Biochemist: The target is a DUF2294 family protein from Actinomycetota, possibly a single domain of it.

Target sequence: MSDSDSGSAARDLPGDRDADGASVDRALTDAVVRTLRALTGRGATSARGFINGDTAVVVMYDALTEGERNLVRKGHADQVKELRYTYQRAMADEVVPAVEQAVGRRVEAFMSANHVDPDHAVEVFILGDPL

Starting minibinder: SSDEIKLLTKEEIEAILNVKTADELVELVKKKLNTVESDESFIYITVQIVRTARKLPKDIDEEAMDRLPLFMMKRQGELDAAEQ

A model of the two together, with the target as the first chain:
């Protein structure tokens, strides 16, 4: 029988982010999710984002459309991946400036990948100098 | 709506292969993709278009593929929203 979690109030974990870091993580995540939703009309059901040093990462859950999920279930995952790859330049043109404004740093590189089953998408940004 | 996935016809593939400029390709593709009403057919037809365009002269293919993906993403999003 597990003890009830005492709800430790200790927030001084090694590597824990302060309020400014958590705020930037939320700004990064919101910028990516809103931008992709505007492009596709559909947003992921949840997302988690963080910055560690020069690396910004946003992971999105349930990023595929219903048609894409149907095609994956029918064994056509390759077509879904090819379509998503085709979109990457258009995504970058929209999402990179949004991330730069949200985090206040230049984006030197953008990488995007989809894992189709389970449905995850990852957006990774290598950050450079302050704007 | 139909459950069957629609594909490009042989005539539509030939029309793509006969374009002479990137402008012609972009307009032809936008016209076709605006007629597609299901998300599944949209995905297949779009991939067929991309694969067919790779057979065109490189300057036509590359210019069109700089311009078309934003349209393709937006149109897919509209279809997805309409099916919700």
């Amino acid at each position: 029988m597990s003890d009830s979690d005492s709800g430790s109030a200790a927030r001084d974990l090694p590597g824990d982010r302060d309020a400014d870091g958590a705020s930037v993580d939320r700004a990064l995540t919101d910028a990516v999710v809103r931008t992709l939703r505007a492009l596709t009309g559909r947003g992921a059901t949840s997302a988690r984002g963080f910055i560690n040093g020069d690396t910004a990462v946003v992971v999105m859950y349930d990023a595929l459309t219903e048609g894409e999920r149907n095609l994956v279930r029918k064994g056509h995952a390759d077509q879904v991946k090819e379509l998503r790859y085709t979109y990457q330049r258009a995504m970058a043109d929209e999402v990179v400036p949004a991330v730069e404004q949200a985090v206040g740093r230049r984006v030197e590189a953008f990488m995007s990948a989809n894992h189709v089953d389970p449905d995850h998408a990852v957006e990774v940004f290598i950050l450079g100098d302050p704007l | 709506s139909s459950d069957e996935i629609k594909l490009l016809t042989k005539e539509e593939i030939e029309a793509i292969l006969n374009v002479k400029t990137a402008d012609e390709l972009v307009e032809l593709v936008k016209k076709k993709l605006n007629t597609v009403e299901s998300d599944e057919s949209f995905i297949y037809i779009t991939v067929q278009i991309v694969r067919t365009a790779r057979k065109l002269p490189k300057d036509i293919d590359e210019e069109a593929m700089d311009r078309l993906p934003l349209f393709m993403m937006k149109r897919q999003g509209e279809l997805d929203a309409a099916e919700q």

Structural biologist: All the structures and binding outcomes here are computer predictions, not measurements.

Biochemist: What happens with glutamate in place of both Asp39 and Asp80 in the binder?

Structural biologist: Predicted affinity increases, and this mutant becomes the baseline. Glu39 keeps aspartate's hydrogen bonds to the target's Thr65 and Gly67 backbone, though it lies near the like-charged Glu68. Glu80 trades a hydrogen bond to the target's Glu66 backbone for a salt bridge with Arg42. The extra reach may help, but the two substitutions aren't tested separately here.

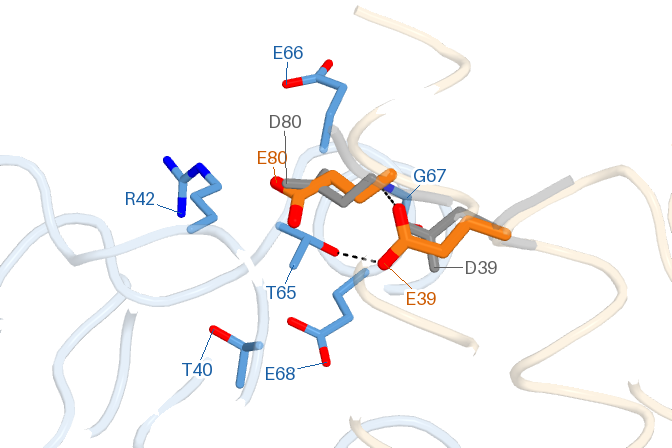
Glutamate at binder positions 39 and 80 near target Arg42, Thr65, Gly67 and Glu68, with old side chains gray, new ones orange and target residues blue. The close-ups each come from a single predicted structure, whose polar contacts are dashed; some don't hold up in repeat predictions, and the text doesn't count them.

Biochemist: And aspartate in place of Glu39, with isoleucine in place of Glu40?

Structural biologist: Predicted affinity decreases sharply. Glu40 hydrogen-bonds to the target's Asn70 and pairs with Lys74, whereas isoleucine only rests against Leu71 and His76. Asp39 also loses its position's hydrogen bonds. Greasy contact seems a poor exchange for these polar links.

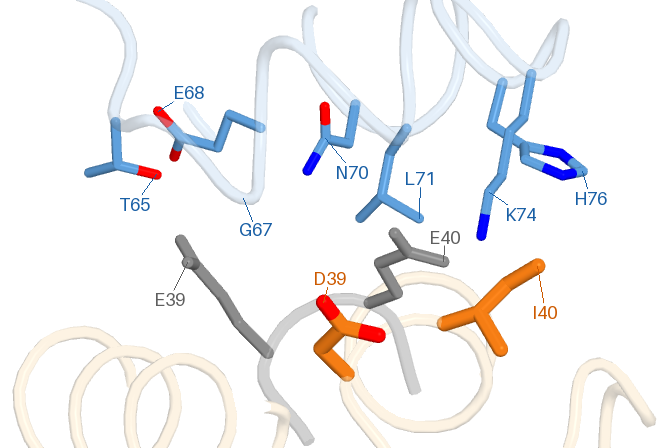
Binder Asp39 and Ile40 with target Thr65, Gly67, Asn70, Leu71 and Lys74.

Biochemist: What about arginine in place of both Tyr44 and Glu80?

Structural biologist: Predicted affinity is essentially unchanged, so the baseline stays. Arg44 adds hydrogen bonds to the target's His76 and Gln79. Arg80 cannot form the salt bridge with Arg42, but bonds to the target's Gly41 backbone. Gains and losses may cancel.

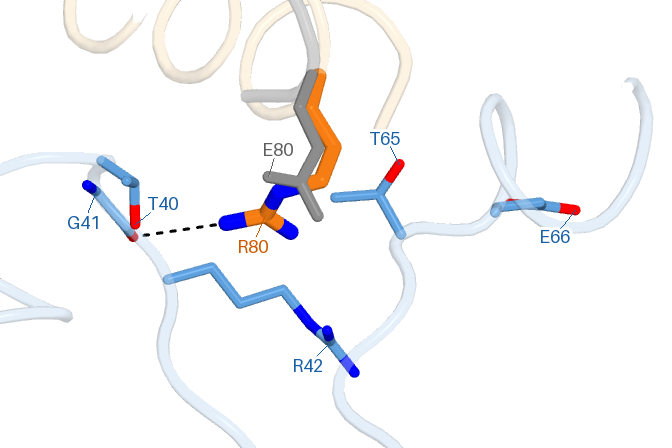
Binder Arg80 beside target Gly41, Arg42 and Thr65.

Biochemist: Suppose we put valine in place of Met73 and lysine in place of Gly77.

Structural biologist: That is computed to be strongly unfavorable. Met73 reaches a hydrophobic patch formed by the target's Leu39, Tyr87 and Met91. The shorter valine keeps Tyr87 and meets Thr40, but loses the other two. Lys77 adds bulk against the target's Gly41, where the binder had no side chain, so either could be responsible.

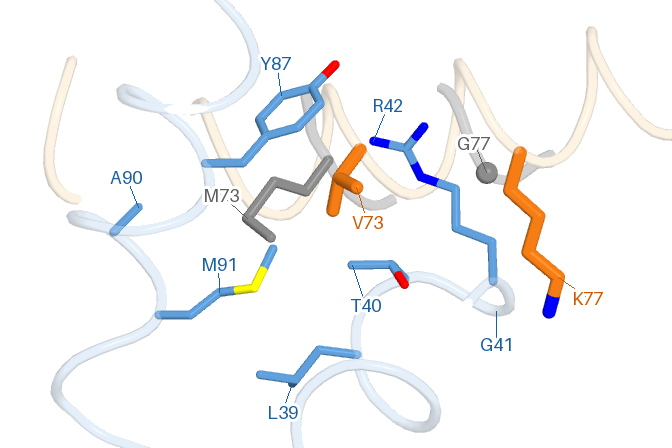
Binder Val73 and Lys77 with target Leu39, Thr40, Gly41, Tyr87 and Met91.

Biochemist: How about valine in place of Ser2 and isoleucine in place of Leu70?

Structural biologist: The pair is computed to be neutral. Val2, in a binder loop, picks up contact with the target's His76, while Ile70 only grazes Leu39 and Ala90, as leucine does. Both positions look peripheral.

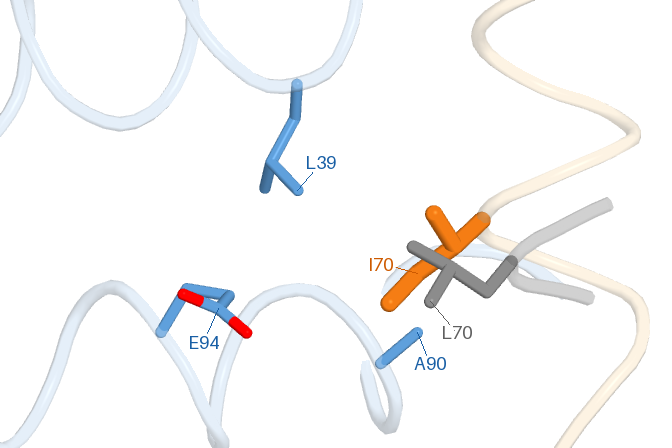
Binder Ile70 near target Leu39, Ala90 and Glu94.

Biochemist: What of methionine in place of Glu39 and asparagine in place of Asp66?

Structural biologist: Predicted affinity decreases. Methionine leans on the target's Leu71 and gives up the hydrogen bonds to Thr65 and Gly67. The binder's Asp66 has no stable contact in this baseline and asparagine merely brushes Arg89, so position 39 is the likelier cause.

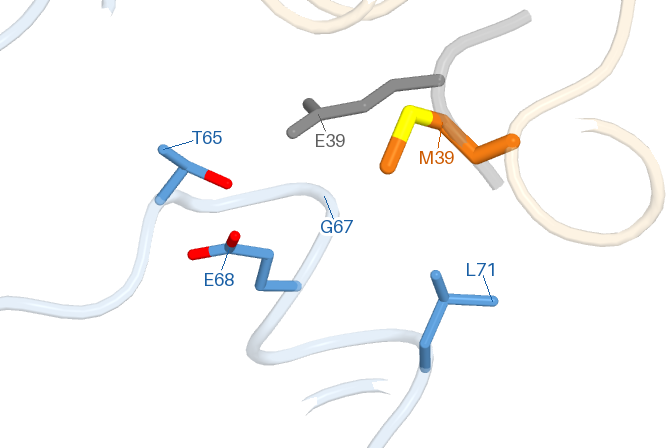
Binder Met39 with target Thr65, Gly67, Glu68 and Leu71.

Biochemist: And methionine in place of Tyr44, with phenylalanine in place of Asp61?

Structural biologist: This is computed to be favorable, and both substitutions enter the baseline. Met44 keeps tyrosine's contacts with the target's His76 and Gln79 and adds Leu71, perhaps because a flexible, nonpolar chain fits that surface well. The binder's Arg54 loses its salt bridge to Glu82. Position 61 makes no lasting target contact before or after, though an indirect contribution remains possible.

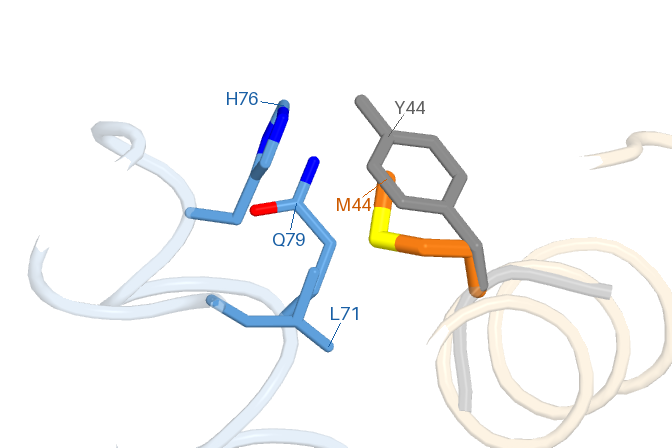
Binder Met44 against target Leu71, His76 and Gln79.

Biochemist: What do glutamate in place of Lys6 and alanine in place of Asp66 do?

Structural biologist: Predicted affinity holds steady. Position 6 stays clear of the target. In the new baseline Asp66 pairs with the target's Arg89, and alanine removes that salt bridge, which therefore seems dispensable.

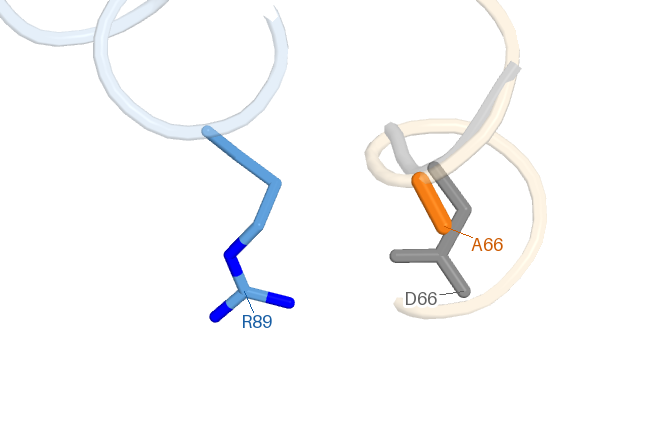
Binder Ala66 near target Arg89.

Biochemist: What if phenylalanine goes in place of both Met65 and Leu70?

Structural biologist: There is no real change in predicted affinity. Phe65 gains the target's Thr86, and Phe70 lies against Ala90 and Asp93, where leucine made only glancing contact. Extra contact at the rim apparently adds little.

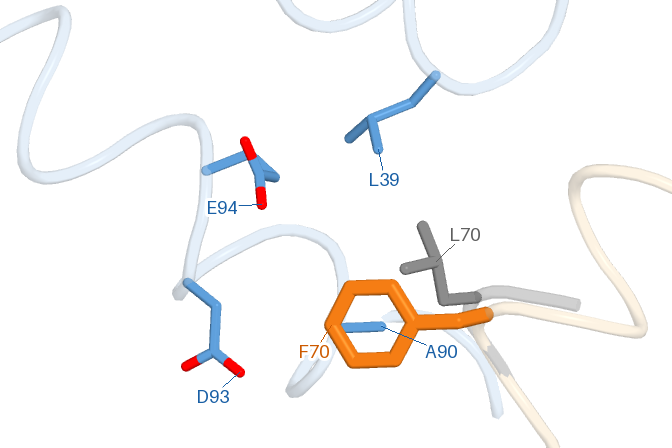
Binder Phe70 with target Leu39, Ala90, Asp93 and Glu94.

Biochemist: And aspartate in place of Glu39, with leucine in place of Val47?

Structural biologist: The combination is computed to be unfavorable. Asp39 keeps its bond to the target's Gly67 backbone but loses Thr65, and the binder's Glu80 loses its salt bridge to Arg42. Leu47 touches the same target residues as valine: Gln79, Glu82 and Leu83. The lost polar links may explain it, though leucine could also fit less well.

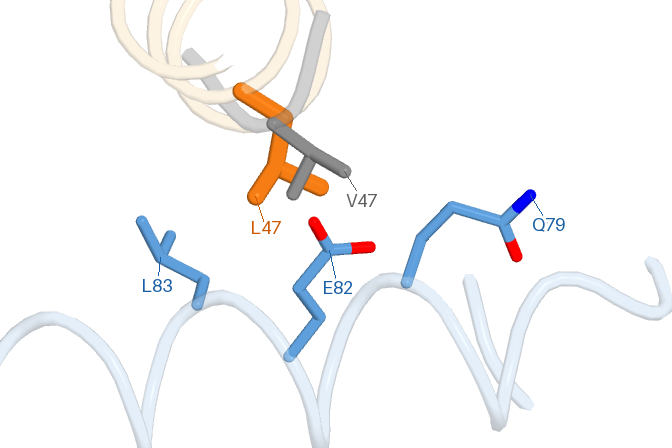
Binder Leu47 against target Gln79, Glu82 and Leu83.

Biochemist: How does the mutant with alanine in place of Glu40 and isoleucine in place of Gln76 fare?

Structural biologist: It shows a large decrease in predicted affinity. Ala40 retains Leu71 but cannot bond to the target's Asn70 or Lys74. Gln76 hydrogen-bonds to the target's Glu68 and Tyr87, while isoleucine just sits against Tyr87. Two polar anchors go at once, so their shares are unclear.

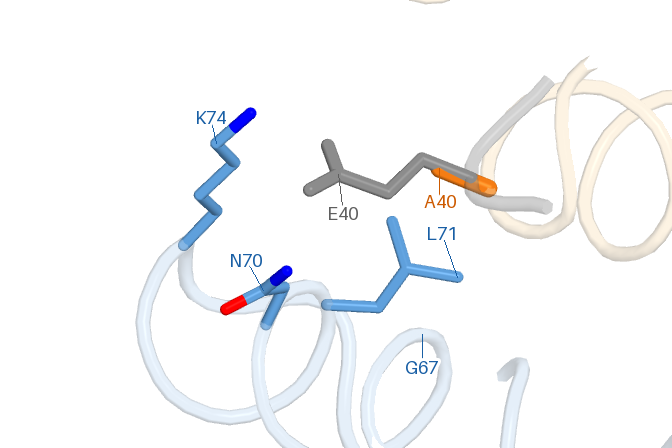
Binder Ala40 with target Gly67, Asn70, Leu71 and Lys74.

Biochemist: What about histidine in place of Gln76 and aspartate in place of Glu80?

Structural biologist: Predicted affinity stays level. Histidine still hydrogen-bonds to the target's Tyr87 and touches Glu68, and Asp80 keeps the salt bridge to Arg42. Preserving the chemistry seems to be enough. It also suggests that glutamate's length at 80 isn't essential.

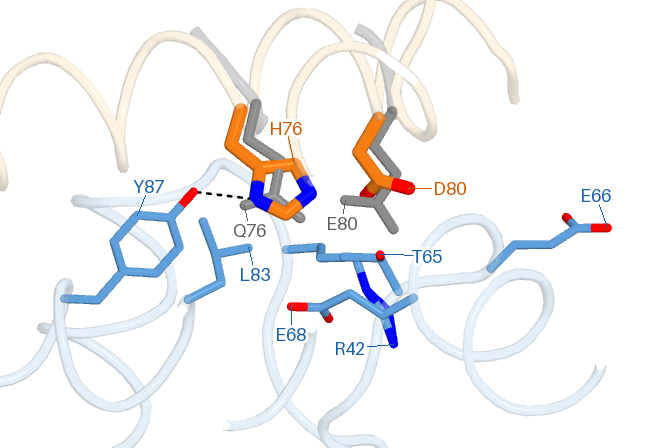
Binder His76 and Asp80 with target Arg42, Thr65, Glu68 and Tyr87.

Biochemist: And lysine in place of Glu37, with glutamate in place of Met73?

Structural biologist: These are computed to make little difference. Binder position 37 has no stable target contact either way. Glu73 loses the target's Leu39 but touches Thr40 and, unlike valine, still reaches Met91 as well as Tyr87. Reach may matter more here than strict hydrophobicity.

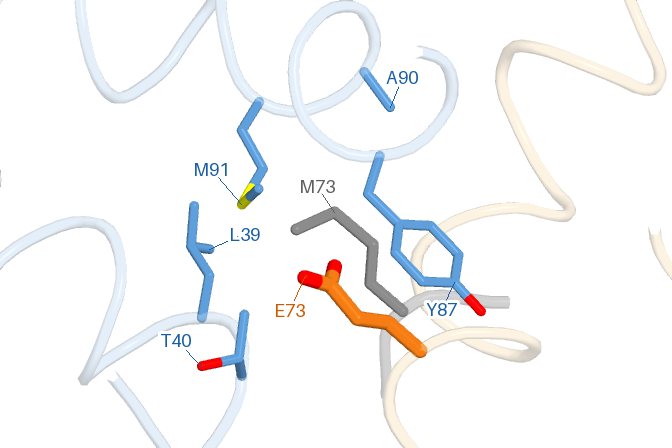
Binder Glu73 with target Leu39, Thr40, Tyr87 and Met91.

Biochemist: Suppose arginine goes in place of Thr46 and alanine in place of Lys74.

Structural biologist: Predicted affinity decreases steeply. Arg46 keeps threonine's contact with the target's Leu83 and adds a hydrogen bond to Thr86, but the binder's Val47 loses Glu82 and Leu83, and its Pro69 loses Tyr87. Binder position 74 only skims Leu39 either way. Arginine may crowd the interface, but the previous mutant loses those same contacts harmlessly, so they don't explain the drop.

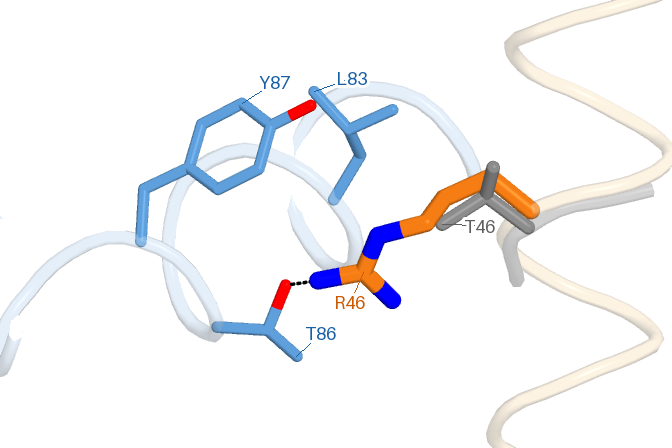
Binder Arg46 beside target Leu83, Thr86 and Tyr87.

Biochemist: What about valine in place of Ile43 and leucine in place of Met72?

Structural biologist: The computed effect is negligible. Val43 loses the target's Glu68 but holds Leu71 and Leu83, and Leu72 meets Tyr87 as methionine does. The hydrophobic contacts survive, which may offset the binder's Glu39 slipping off Gly67.

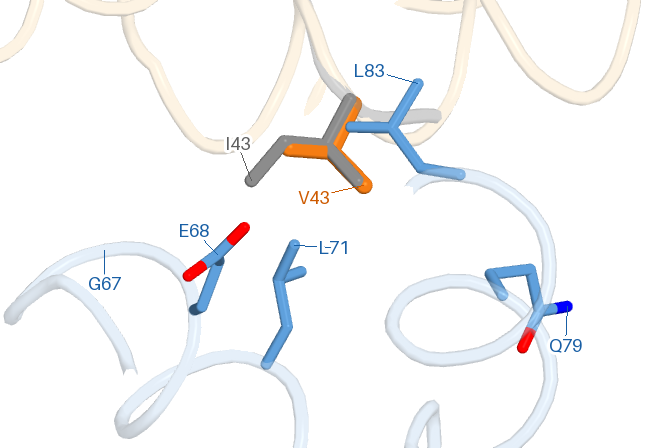
Binder Val43 with target Glu68, Leu71 and Leu83.

Biochemist: And phenylalanine in place of Glu40, with threonine in place of Phe42?

Structural biologist: That mutant is computed to be highly unfavorable. Phe40 lies against the target's Gly67 and Asn70 with neither hydrogen bond nor salt bridge. Thr42 loses a faint contact with the target's Tyr87, as the binder's Pro69 and Met72 also leave that ring. Removing Glu40 again accompanies a loss, though Phe42 may also support the binder's fold.

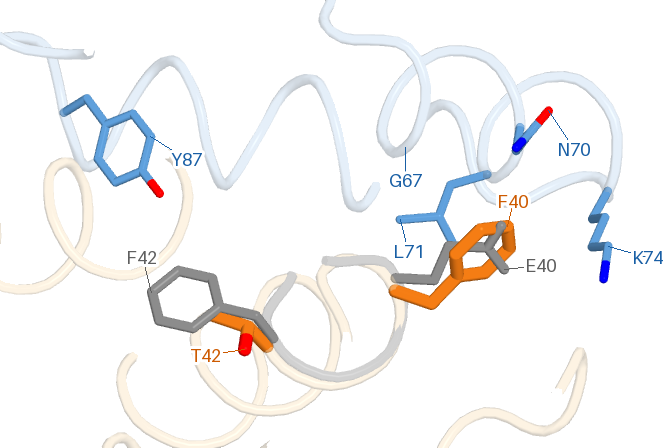
Binder Phe40 and Thr42 with target Gly67, Asn70, Lys74 and Tyr87.

Biochemist: What happens with proline in place of Met73 and isoleucine in place of Gln76?

Structural biologist: Predicted affinity decreases greatly. Like valine, proline misses the target's Leu39 and Met91, and it may distort the binder's helix because it lacks a backbone NH. Ile76 again forfeits the hydrogen bonds to Glu68 and Tyr87.

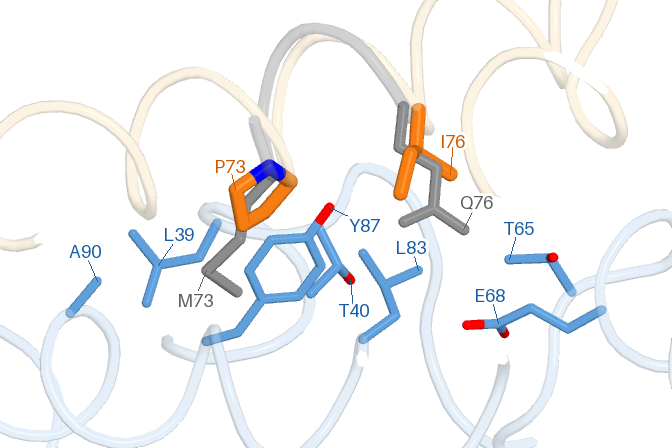
Binder Pro73 and Ile76 with target Leu39, Thr40, Glu68 and Tyr87.

Biochemist: How about tyrosine in place of Phe42 and isoleucine in place of Glu62?

Structural biologist: Predicted affinity is about the same. Tyr42 keeps an aromatic ring and the light touch on the target's Tyr87, while Ile62 gives up only a marginal contact with Arg89.

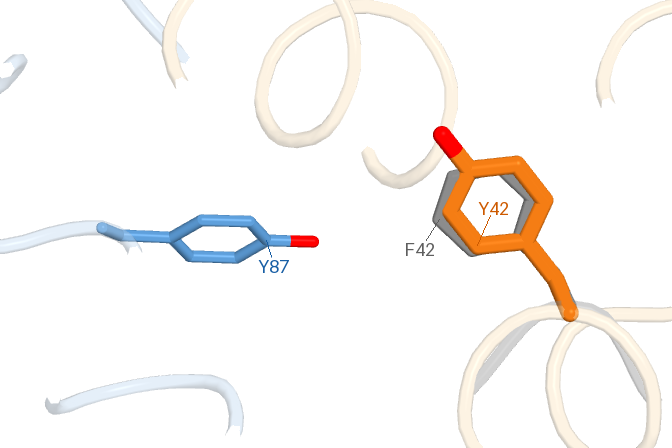
Binder Tyr42 near target Tyr87.

Biochemist: And tyrosine in place of both Glu40 and Met73?

Structural biologist: The result is a decrease in predicted affinity, milder than in the other mutants lacking Glu40. Tyr40 hydrogen-bonds to the target's Lys74, perhaps partly replacing the salt bridge, but loses the bond to Asn70, and the binder's Glu39 lets go of Gly67. Tyr73 keeps all of methionine's partners and adds Thr40, making position 40 the likelier cause.

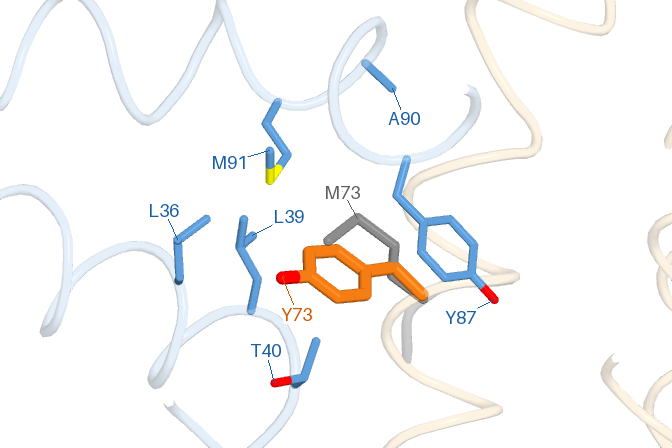
Binder Tyr73 with target Leu39, Thr40, Tyr87 and Met91.

Biochemist: Which design comes out best overall?

Structural biologist: The one with glutamate in place of Asp39 and Asp80, methionine in place of Tyr44 and phenylalanine in place of Asp61. Its predicted affinity is far above the starting design's, and its interface is modelled with confidence.

Final sequence: SSDEIKLLTKEEIEAILNVKTADELVELVKKKLNTVESEESFIMITVQIVRTARKLPKDIFEEAMDRLPLFMMKRQGELEAAEQ

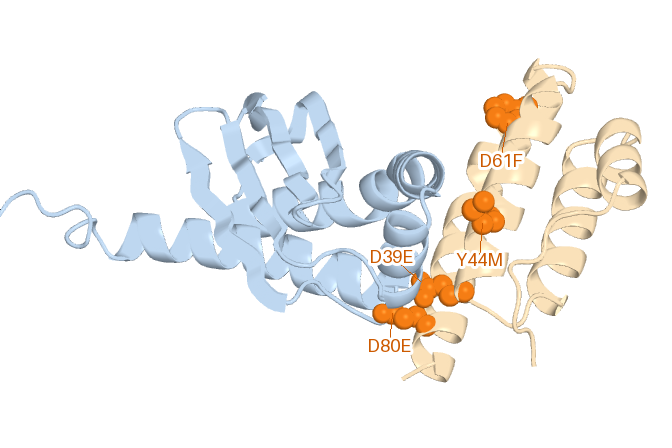
The final complex, with the target pale blue, the binder pale orange and side chains that differ from the start as orange spheres.

Biochemist: So what does this target want from a binder?

Structural biologist: The predictions favor two helices that combine nonpolar packing with specific polar anchors, although paired substitutions leave individual credit uncertain. On one helix, they favor glutamate at 39 for the target's Thr65 and Gly67, and glutamate at 40 for Asn70 and Lys74. Isoleucine or valine at 43, methionine at 44, threonine at 46 and valine at 47 cover the surface around the target's Leu71 and Leu83, with the binder's Arg51 pairing with Glu82.

On the other helix, the binder's Pro69 and methionine or leucine at 72 meet the target's Tyr87. Position 73 suits a side chain long enough to reach Met91, and 76 a hydrogen-bonding one such as glutamine or histidine. An acid at 80 pairs with the target's Arg42, though arginine there is tolerated alongside Arg44.

The predictions argue against replacing Glu39 or Glu40, and against valine or proline at 73 and isoleucine at 76. They also suggest caution with bulk at 46 or 77 and with losing the ring at 42. Extra packing at the rim brings no computed gain.